# Mutations in a minibinder designed against 7,8-dihydroneopterin aldolase

The binder covered a surface made up of a short helical stretch, neighbouring strands and loops on 7,8-dihydroneopterin aldolase, a folate biosynthesis enzyme, from a Flavobacteriales bacterium. All structures and binding effects described here were computed, and none was measured experimentally.

Target sequence: MAKILIENIQFFVKIGHLEVEHRVGNRIRLDVSFETDTRHAEETDELSDTVDYKAVFDVLKAQSEKPSKLIEHMARRMFDALVNGFPNASQWELKLAKLNPPVNGRVDQVSIVLKSGG

Starting binder, 82 residues: SEPPLDMWPDIEEEGGQRVFVLRVKDEKGNLFEVRVYMENDKLSKELVDKAIERAKKKYGQVSEEVFEEVKKVLNEFVILYQ

Predicted structure:
Amino acid sequence: MAKILIENIQFFVKIGHLEVEHRVGNRIRLDVSFETDTRHAEETDELSDTVDYKAVFDVLKAQSEKPSKLIEHMARRMFDALVNGFPNASQWELKLAKLNPPVNGRVDQVSIVLKSGG
Amino acid sequence: SEPPLDMWPDIEEEGGQRVFVLRVKDEKGNLFEVRVYMENDKLSKELVDKAIERAKKKYGQVSEEVFEEVKKVLNEFVILYQ
């Protein structure tokens, strides 16, 4: 078993409960990891023998194109899509950070972390 | 009736000063940005007005109507950062 990390994925998405946030969107950062048995691919060098990290990215991109009001909702939608879409991967962790949230104060980001059980 | 504009807000730093950046693609496909140099991490209508005037000088082929729409959006962010 190995852990694969896809880090600092950035999208512009429509996220927030304010109308202006859906008018213009906001930048998010995603960090995702999962476990899979890579031992066959380590020997064969064949993409078909592992979980394709581009396919993981494409699932997240597709889910990011659907608006949400809450970071919890967008993160759950993404997380469930990953869990359901890749049966050979386990121990998922997804961090979704809303960057520069429009609060009256200096806050660099607000984040949620979802994990599969343990 | 209202032309759709794509707009992307971000915050950047220049020499330790926070800059509220609104990047815009207008209906003709022109790409431009309005940079508002924040004061004490806040926006104001005056700062937005100055930033719009600088952008008009730099992006002469962008219409006045587009800049008025961008200014309306920036003024909504003023409320959130004052």
């Amino acid at each position: 078993m190995a852990k694969i990390l896809i880090e600092n994925i950035q999208f512009f998405v429509k996220i927030g409960h304010l109308e202006v946030e859906h008018r213009v969107g906001n930048r998010i950062r995603l960090d995702v990891s999962f476990e899979t048995d890579t031992r066959h691919a380590e020997e064969t060098d064949e993409l078909s023998d592992t979980v394709d990290y581009k396919a993981v990215f494409d699932v997240l991109k597709a889910q990011s194109e659907k608006p949400s009001k809450l970071i919890e909702h967008m993160a759950r939608r993404m997380f469930d899509a990953l869990v359901n879409g890749f049966p050979n991967a386990s121990q998922w962790e997804l961090k979704l950070a809303k960057l520069n949230p429009p609060v009256n104060g200096r806050v660099d980001q607000v984040s949620i972390v979802l994990k599969s059980g343990g | 009736s209202e032309p759709p504009l794509d707009m992307w807000p971000d915050i950047e730093e220049e020499g330790g000063q926070r800059v509220f950046v609104l990047r815009v693609k207008d209906e003709k496909g022109n790409l431009f940005e309005v940079r508002v140099y924040m004061e004490n991490d806040k926006l104001s209508k005056e700062l937005v007005d100055k930033a719009i005037e600088r952008a008009k000088k730099k992006y002469g082929q962008v219409s006045e109507e587009v800049f008025e729409e961008v200014k309306k959006v920036l003024n909504e962010f003023v409320i959130l950062y004052q």

The binder's first strand lay against target F12, V24, G25, R27 and N100, and its second helix against target L18, V20, V24 and P102. Several charged binder residues were near target R106. Each mutant was made from, and compared with, the template, meaning the best design up to that point. All mutations were in the binder.

Mutant 1. E69Q changed a second-helix residue with no steady target contact, and Q82W replaced the last residue, whose backbone hydrogen-bonded to target N104. Predicted binding was reduced, and the starting design remained the template. The mutant could not be placed reliably on the target, so neither its contacts nor the responsible mutation could be identified.

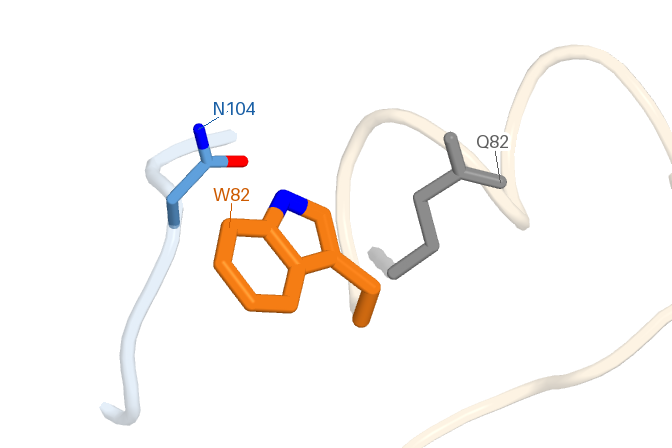
Q82W is shown near target N104, with the old side chain gray, the new one orange and target residues blue, as in all close-ups. Only one of the repeated predictions is pictured each time, with dashes for its possible hydrogen bonds; a bond that most other predictions lack is treated as absent in the text.

Mutant 2. L5R altered a loop residue without a steady contact, while D10Y replaced a first-strand aspartate that formed a salt bridge with target R27. The modelled interaction became much weaker, and the pair was dropped. The binding arrangement was uncertain. Loss of the negative charge facing R27 was a plausible cause, although L5R could have contributed.

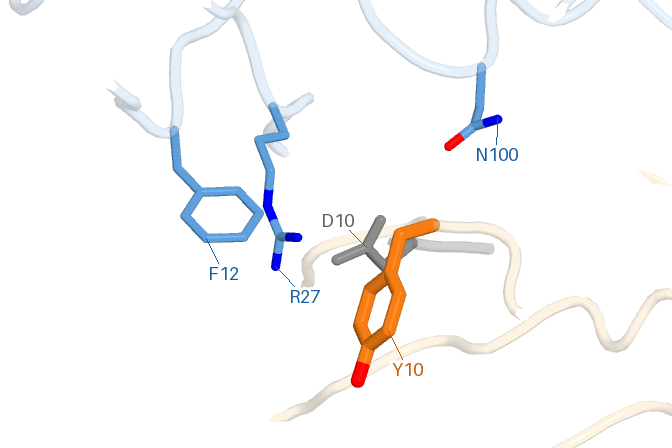
D10Y is shown with target F12, R27 and N100.

Mutant 3. D41L replaced a loop aspartate that lay against target R106 and formed a salt bridge with it. Predicted binding fell, so D41 was retained. Leucine still touched R106 but could not pair with its charge, suggesting that nonpolar contact was an inadequate substitute here.

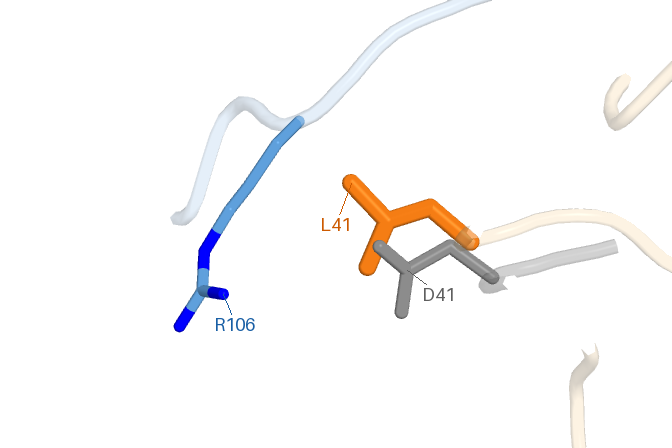
D41L is shown with target R106.

Mutant 4. E13F replaced a first-strand glutamate that also formed a salt bridge with target R106. Predicted binding was essentially unchanged, and the template stood. F13 made no steady contact, while binder K42 gained a hydrogen bond to target N104. Either the E13 bridge contributed little or the new bond offset its loss.

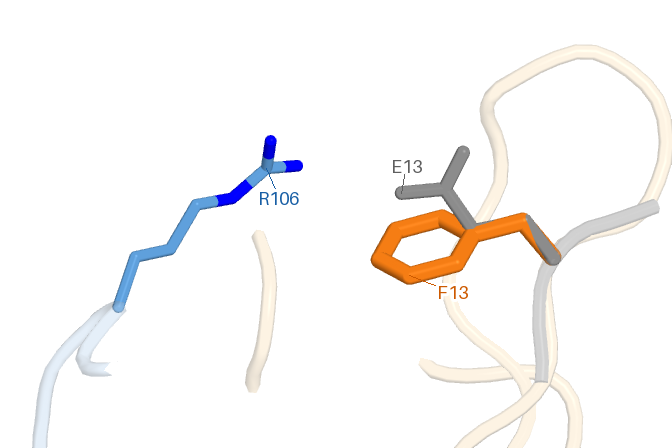
E13F is shown with target R106.

Mutant 5. D10S replaced the partner of target R27, and Q82M changed the residue whose backbone bonded to target N104. The result was a weaker modelled interaction, and neither mutation was kept. No dependable model of the complex emerged. As with mutant 2, losing the D10 charge could have explained the decline, but the second mutation prevented a firm assignment.

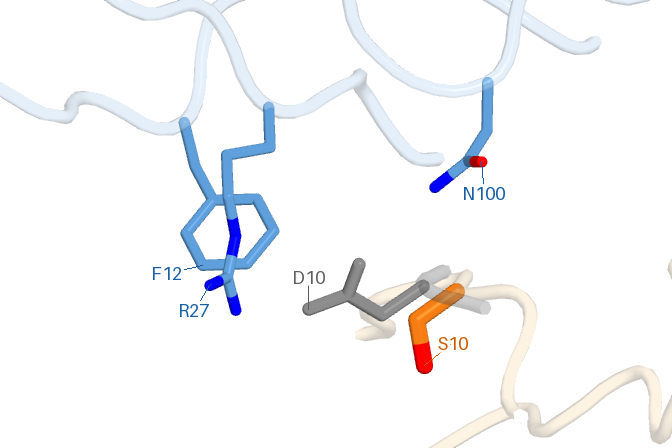
D10S is shown with target F12, R27 and N100.

Mutant 6. L80F and Y81R changed adjacent residues at the end of the second helix. L80 had rested against target L18 and P102, and Y81 against P102. Predicted binding was reduced, and the mutant was set aside. Its position on the target was unresolved. This nonpolar patch may have been poorly suited to a bulkier ring at position 80, a charge at 81, or both.

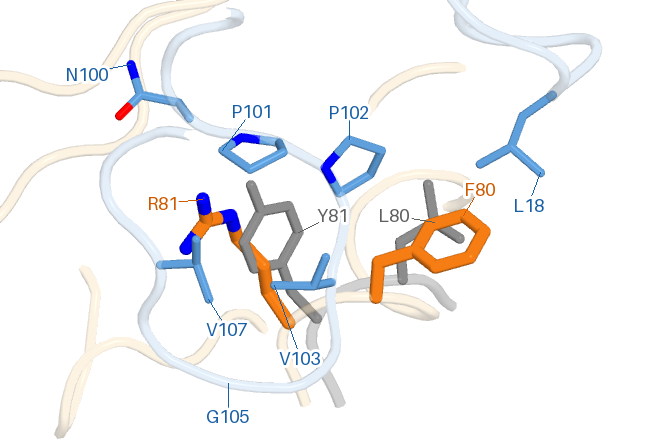
L80F and Y81R are shown with target L18 and nearby loop residues, including N100, P101 and P102.

Mutant 7. E13K reversed the charge of the glutamate paired with target R106. The modelled interaction stayed about as strong, and the template was kept. K13 only grazed target D108, and the bond from binder K42 to target N104 appeared again. Since both phenylalanine and lysine were tolerated, the E13 salt bridge seemed dispensable.

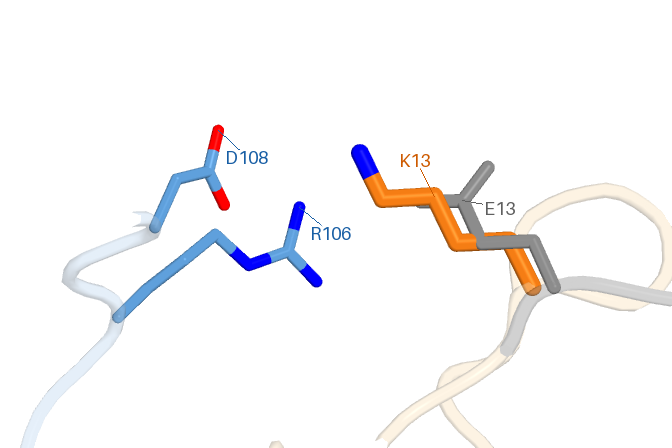
E13K is shown with target R106 and D108.

Mutant 8. F77Y added a hydroxyl to a second-helix ring that sat against target V20 and V24. Predicted binding improved, and this mutant became the template. Y77 touched the same valines, and binder K42 hydrogen-bonded to target N104. That bond had also appeared in mutants 4 and 7 without a net benefit, so the contacts did not clearly explain the gain.

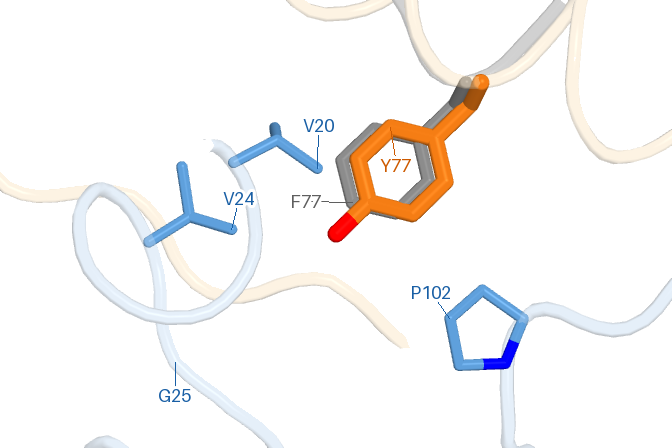
F77Y is shown with target V20, V24, G25 and P102.

Mutant 9. P9K replaced a first-strand proline lying against target V24 and G25, and K45V changed a first-helix residue with no steady contact. The modelled interaction became much stronger, and both mutations passed into the new template. K9 kept the V24 contact, formed a backbone-to-backbone hydrogen bond with target G25, and bonded to target N26 and the backbone of N100. Binder M7 also gained a backbone bond with G25, whereas V45 made no steady contact. Proline lacks an amide hydrogen, so its removal probably let the binder strand pair with the target strand. The two mutations were not tested separately, however.

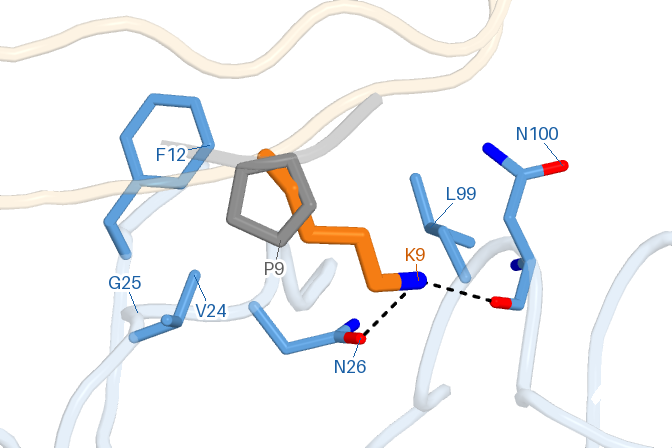
P9K is shown with target F12, V24, G25, N26, L99 and N100.

Mutant 10. E2R changed an N-terminal residue with no steady contact, and W8I replaced a first-strand tryptophan that touched target F12 and G25. Predicted binding hardly moved, and neither was adopted. R2 found no steady partner, while I8 preserved both contacts, suggesting that a smaller hydrophobic side chain was sufficient.

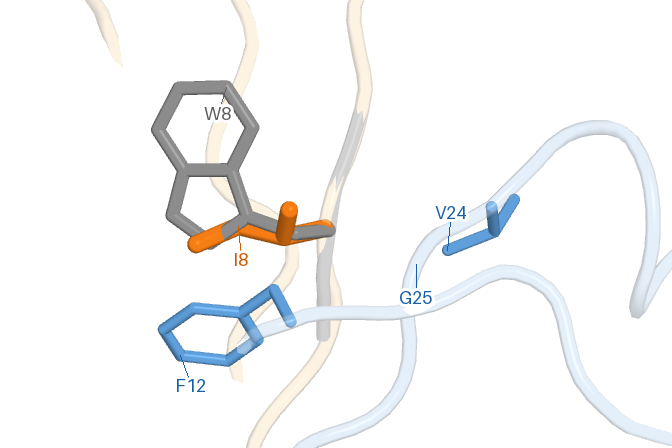
W8I is shown with target F12, V24 and G25.

Mutant 11. W8I, at the contact with target F12 and G25, was combined with A51G, at a first-helix position without a steady contact. The modelled interaction was again comparable to that of the template, which stayed in place. I8 held the same contacts, G51 made none, and binder Y81 gained a hydrogen bond to the backbone of target N100. The large indole ring again appeared unnecessary.

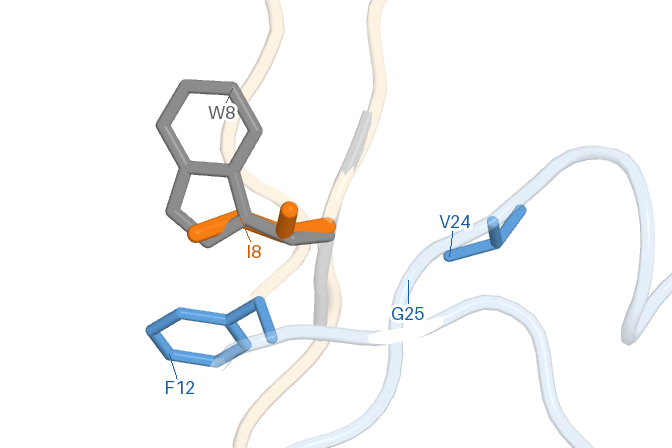
W8I is shown in this mutant with target F12, V24 and G25.

Mutant 12. V73K replaced a second-helix valine that lightly brushed target V20, R23 and V24. Predicted binding dropped sharply, and valine was retained. K73 lay against V24 and hydrogen-bonded to the backbone of R23. Despite these contacts, a long, positive side chain was probably costly to fit between the binder helix and a largely nonpolar surface bordered by an arginine.

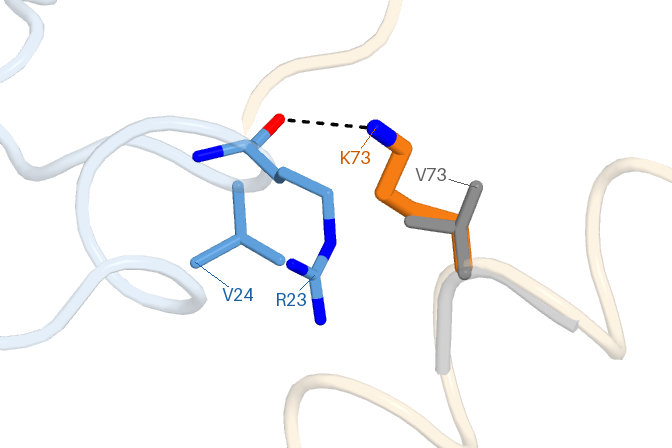
V73K is shown with target R23 and V24, with the old binder superimposed on the new pose.

Mutant 13. E2R was tested alone, at a position with no steady target contact. There was no appreciable change in predicted binding, and the template was kept. Arginine made no steady contact either, consistent with this position lying outside the interface.

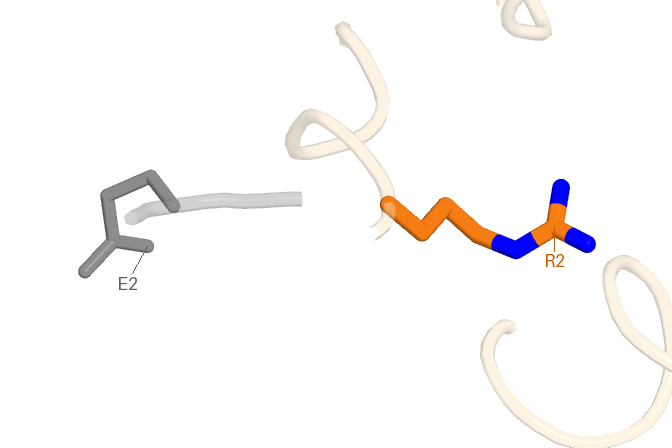
E2R is shown with the old binder superimposed on the new pose and no target residue close enough to draw.

Mutant 14. E69D and E76A both changed the second helix. E69 had no steady contact, whereas E76 touched target V20, formed a salt bridge with R23 and lay near the like-charged E19. Predicted binding remained similar, and the pair was not carried forward. A76 kept the V20 contact, D69 took over the bridge to R23, and binder M7 came against R23. The relocated bridge and relief of repulsion from E19 may have compensated for the lost pairing.

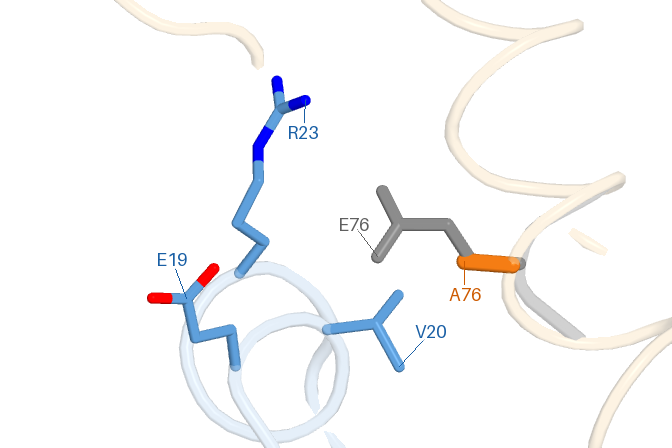
E76A is shown with target E19, V20 and R23.

Mutant 15. Q61Y changed a loop residue that had no steady target contact. The modelled interaction was effectively the same, leaving the template as it was. The tyrosine was apparently too far from the target to contribute.

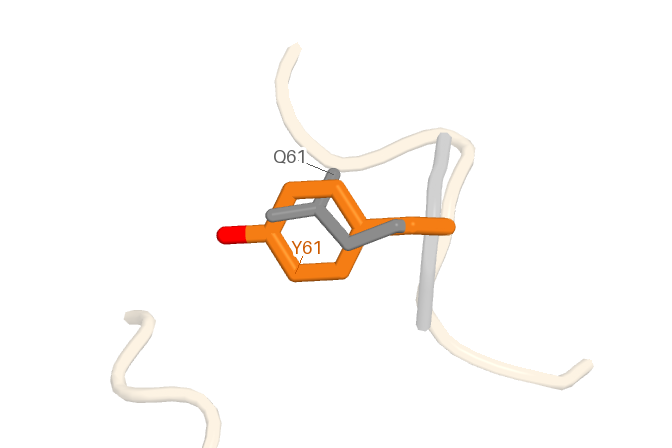
Q61Y is shown with no target residue near enough to draw.

Mutant 16. L22W enlarged a second-strand residue that only skimmed target V24, and E69V replaced a helix residue without a steady contact. The modelled interaction weakened, and both mutations were discarded. W22 pressed against V24, and V69 grazed target R23. That arginine lost its salt bridge with binder E76, formed one with E2, and touched M7 and V73. The bulky tryptophan may have disturbed the fit around R23 and V24, although its effect was not isolated.

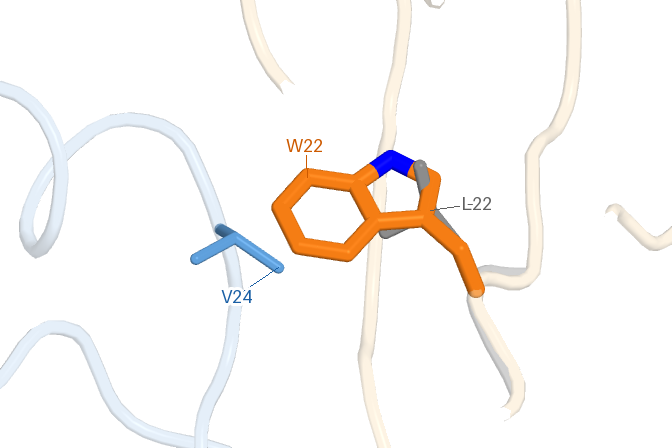
L22W is shown with target V24.

Mutant 17. W8Q replaced the residue touching target F12 and G25. K9L replaced the lysine that touched target V24 and hydrogen-bonded to G25, N26 and N100. Predicted binding was about unchanged, so the template was retained. Q8 still touched F12, L9 kept only the backbone bond with G25, and binder Y77 lost its contact with V24. Tolerance of these losses suggested that backbone pairing mattered more at position 9 than the lysine side chain did.

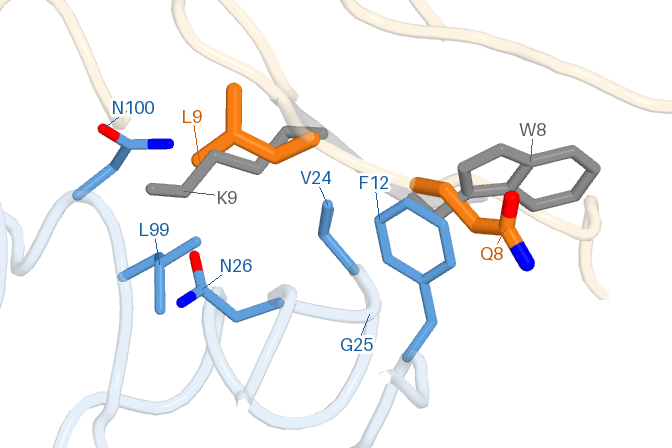
W8Q and K9L are shown with target F12, V24, G25, N26, L99 and N100.

The best design was mutant 9, carrying P9K, K45V and F77Y. Its predicted binding was greatly improved over the start, and its interface was modelled with confidence.

Final binder: SEPPLDMWKDIEEEGGQRVFVLRVKDEKGNLFEVRVYMENDKLSVELVDKAIERAKKKYGQVSEEVFEEVKKVLNEYVILYQ

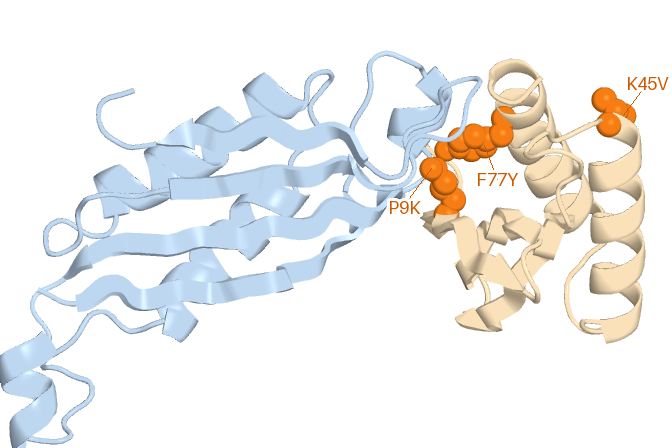
The final complex is shown with the target pale blue, the binder pale orange and the side chains that differ from the start as orange spheres.

Overall, the predictions favored a binder strand that paired with the backbone of target G25 through positions 7 and 9. Lysine or leucine served at 9, where proline appeared best avoided, and position 8 accepted tryptophan, isoleucine or glutamine against target F12. On the second helix, they favored tyrosine over phenylalanine at 77, against target V20 and V24, and a small nonpolar valine over lysine at 73. Keeping L80 and Y81 against the target's L18 and P102 patch was also preferred, on the evidence of one double mutant.

Acidic residues seemed useful at binder position 10, facing target R27, and at 41, which faced R106 in the starting model although that contact was absent from the final one. Target R23 could pair with an acid at 76 or 69, while positions 2, 13 and 61 tolerated the substitutions tried. Extra contacts alone were no guide to predicted binding: the mutants that placed lysine at 73 or tryptophan at 22 against target V24 both fared worse.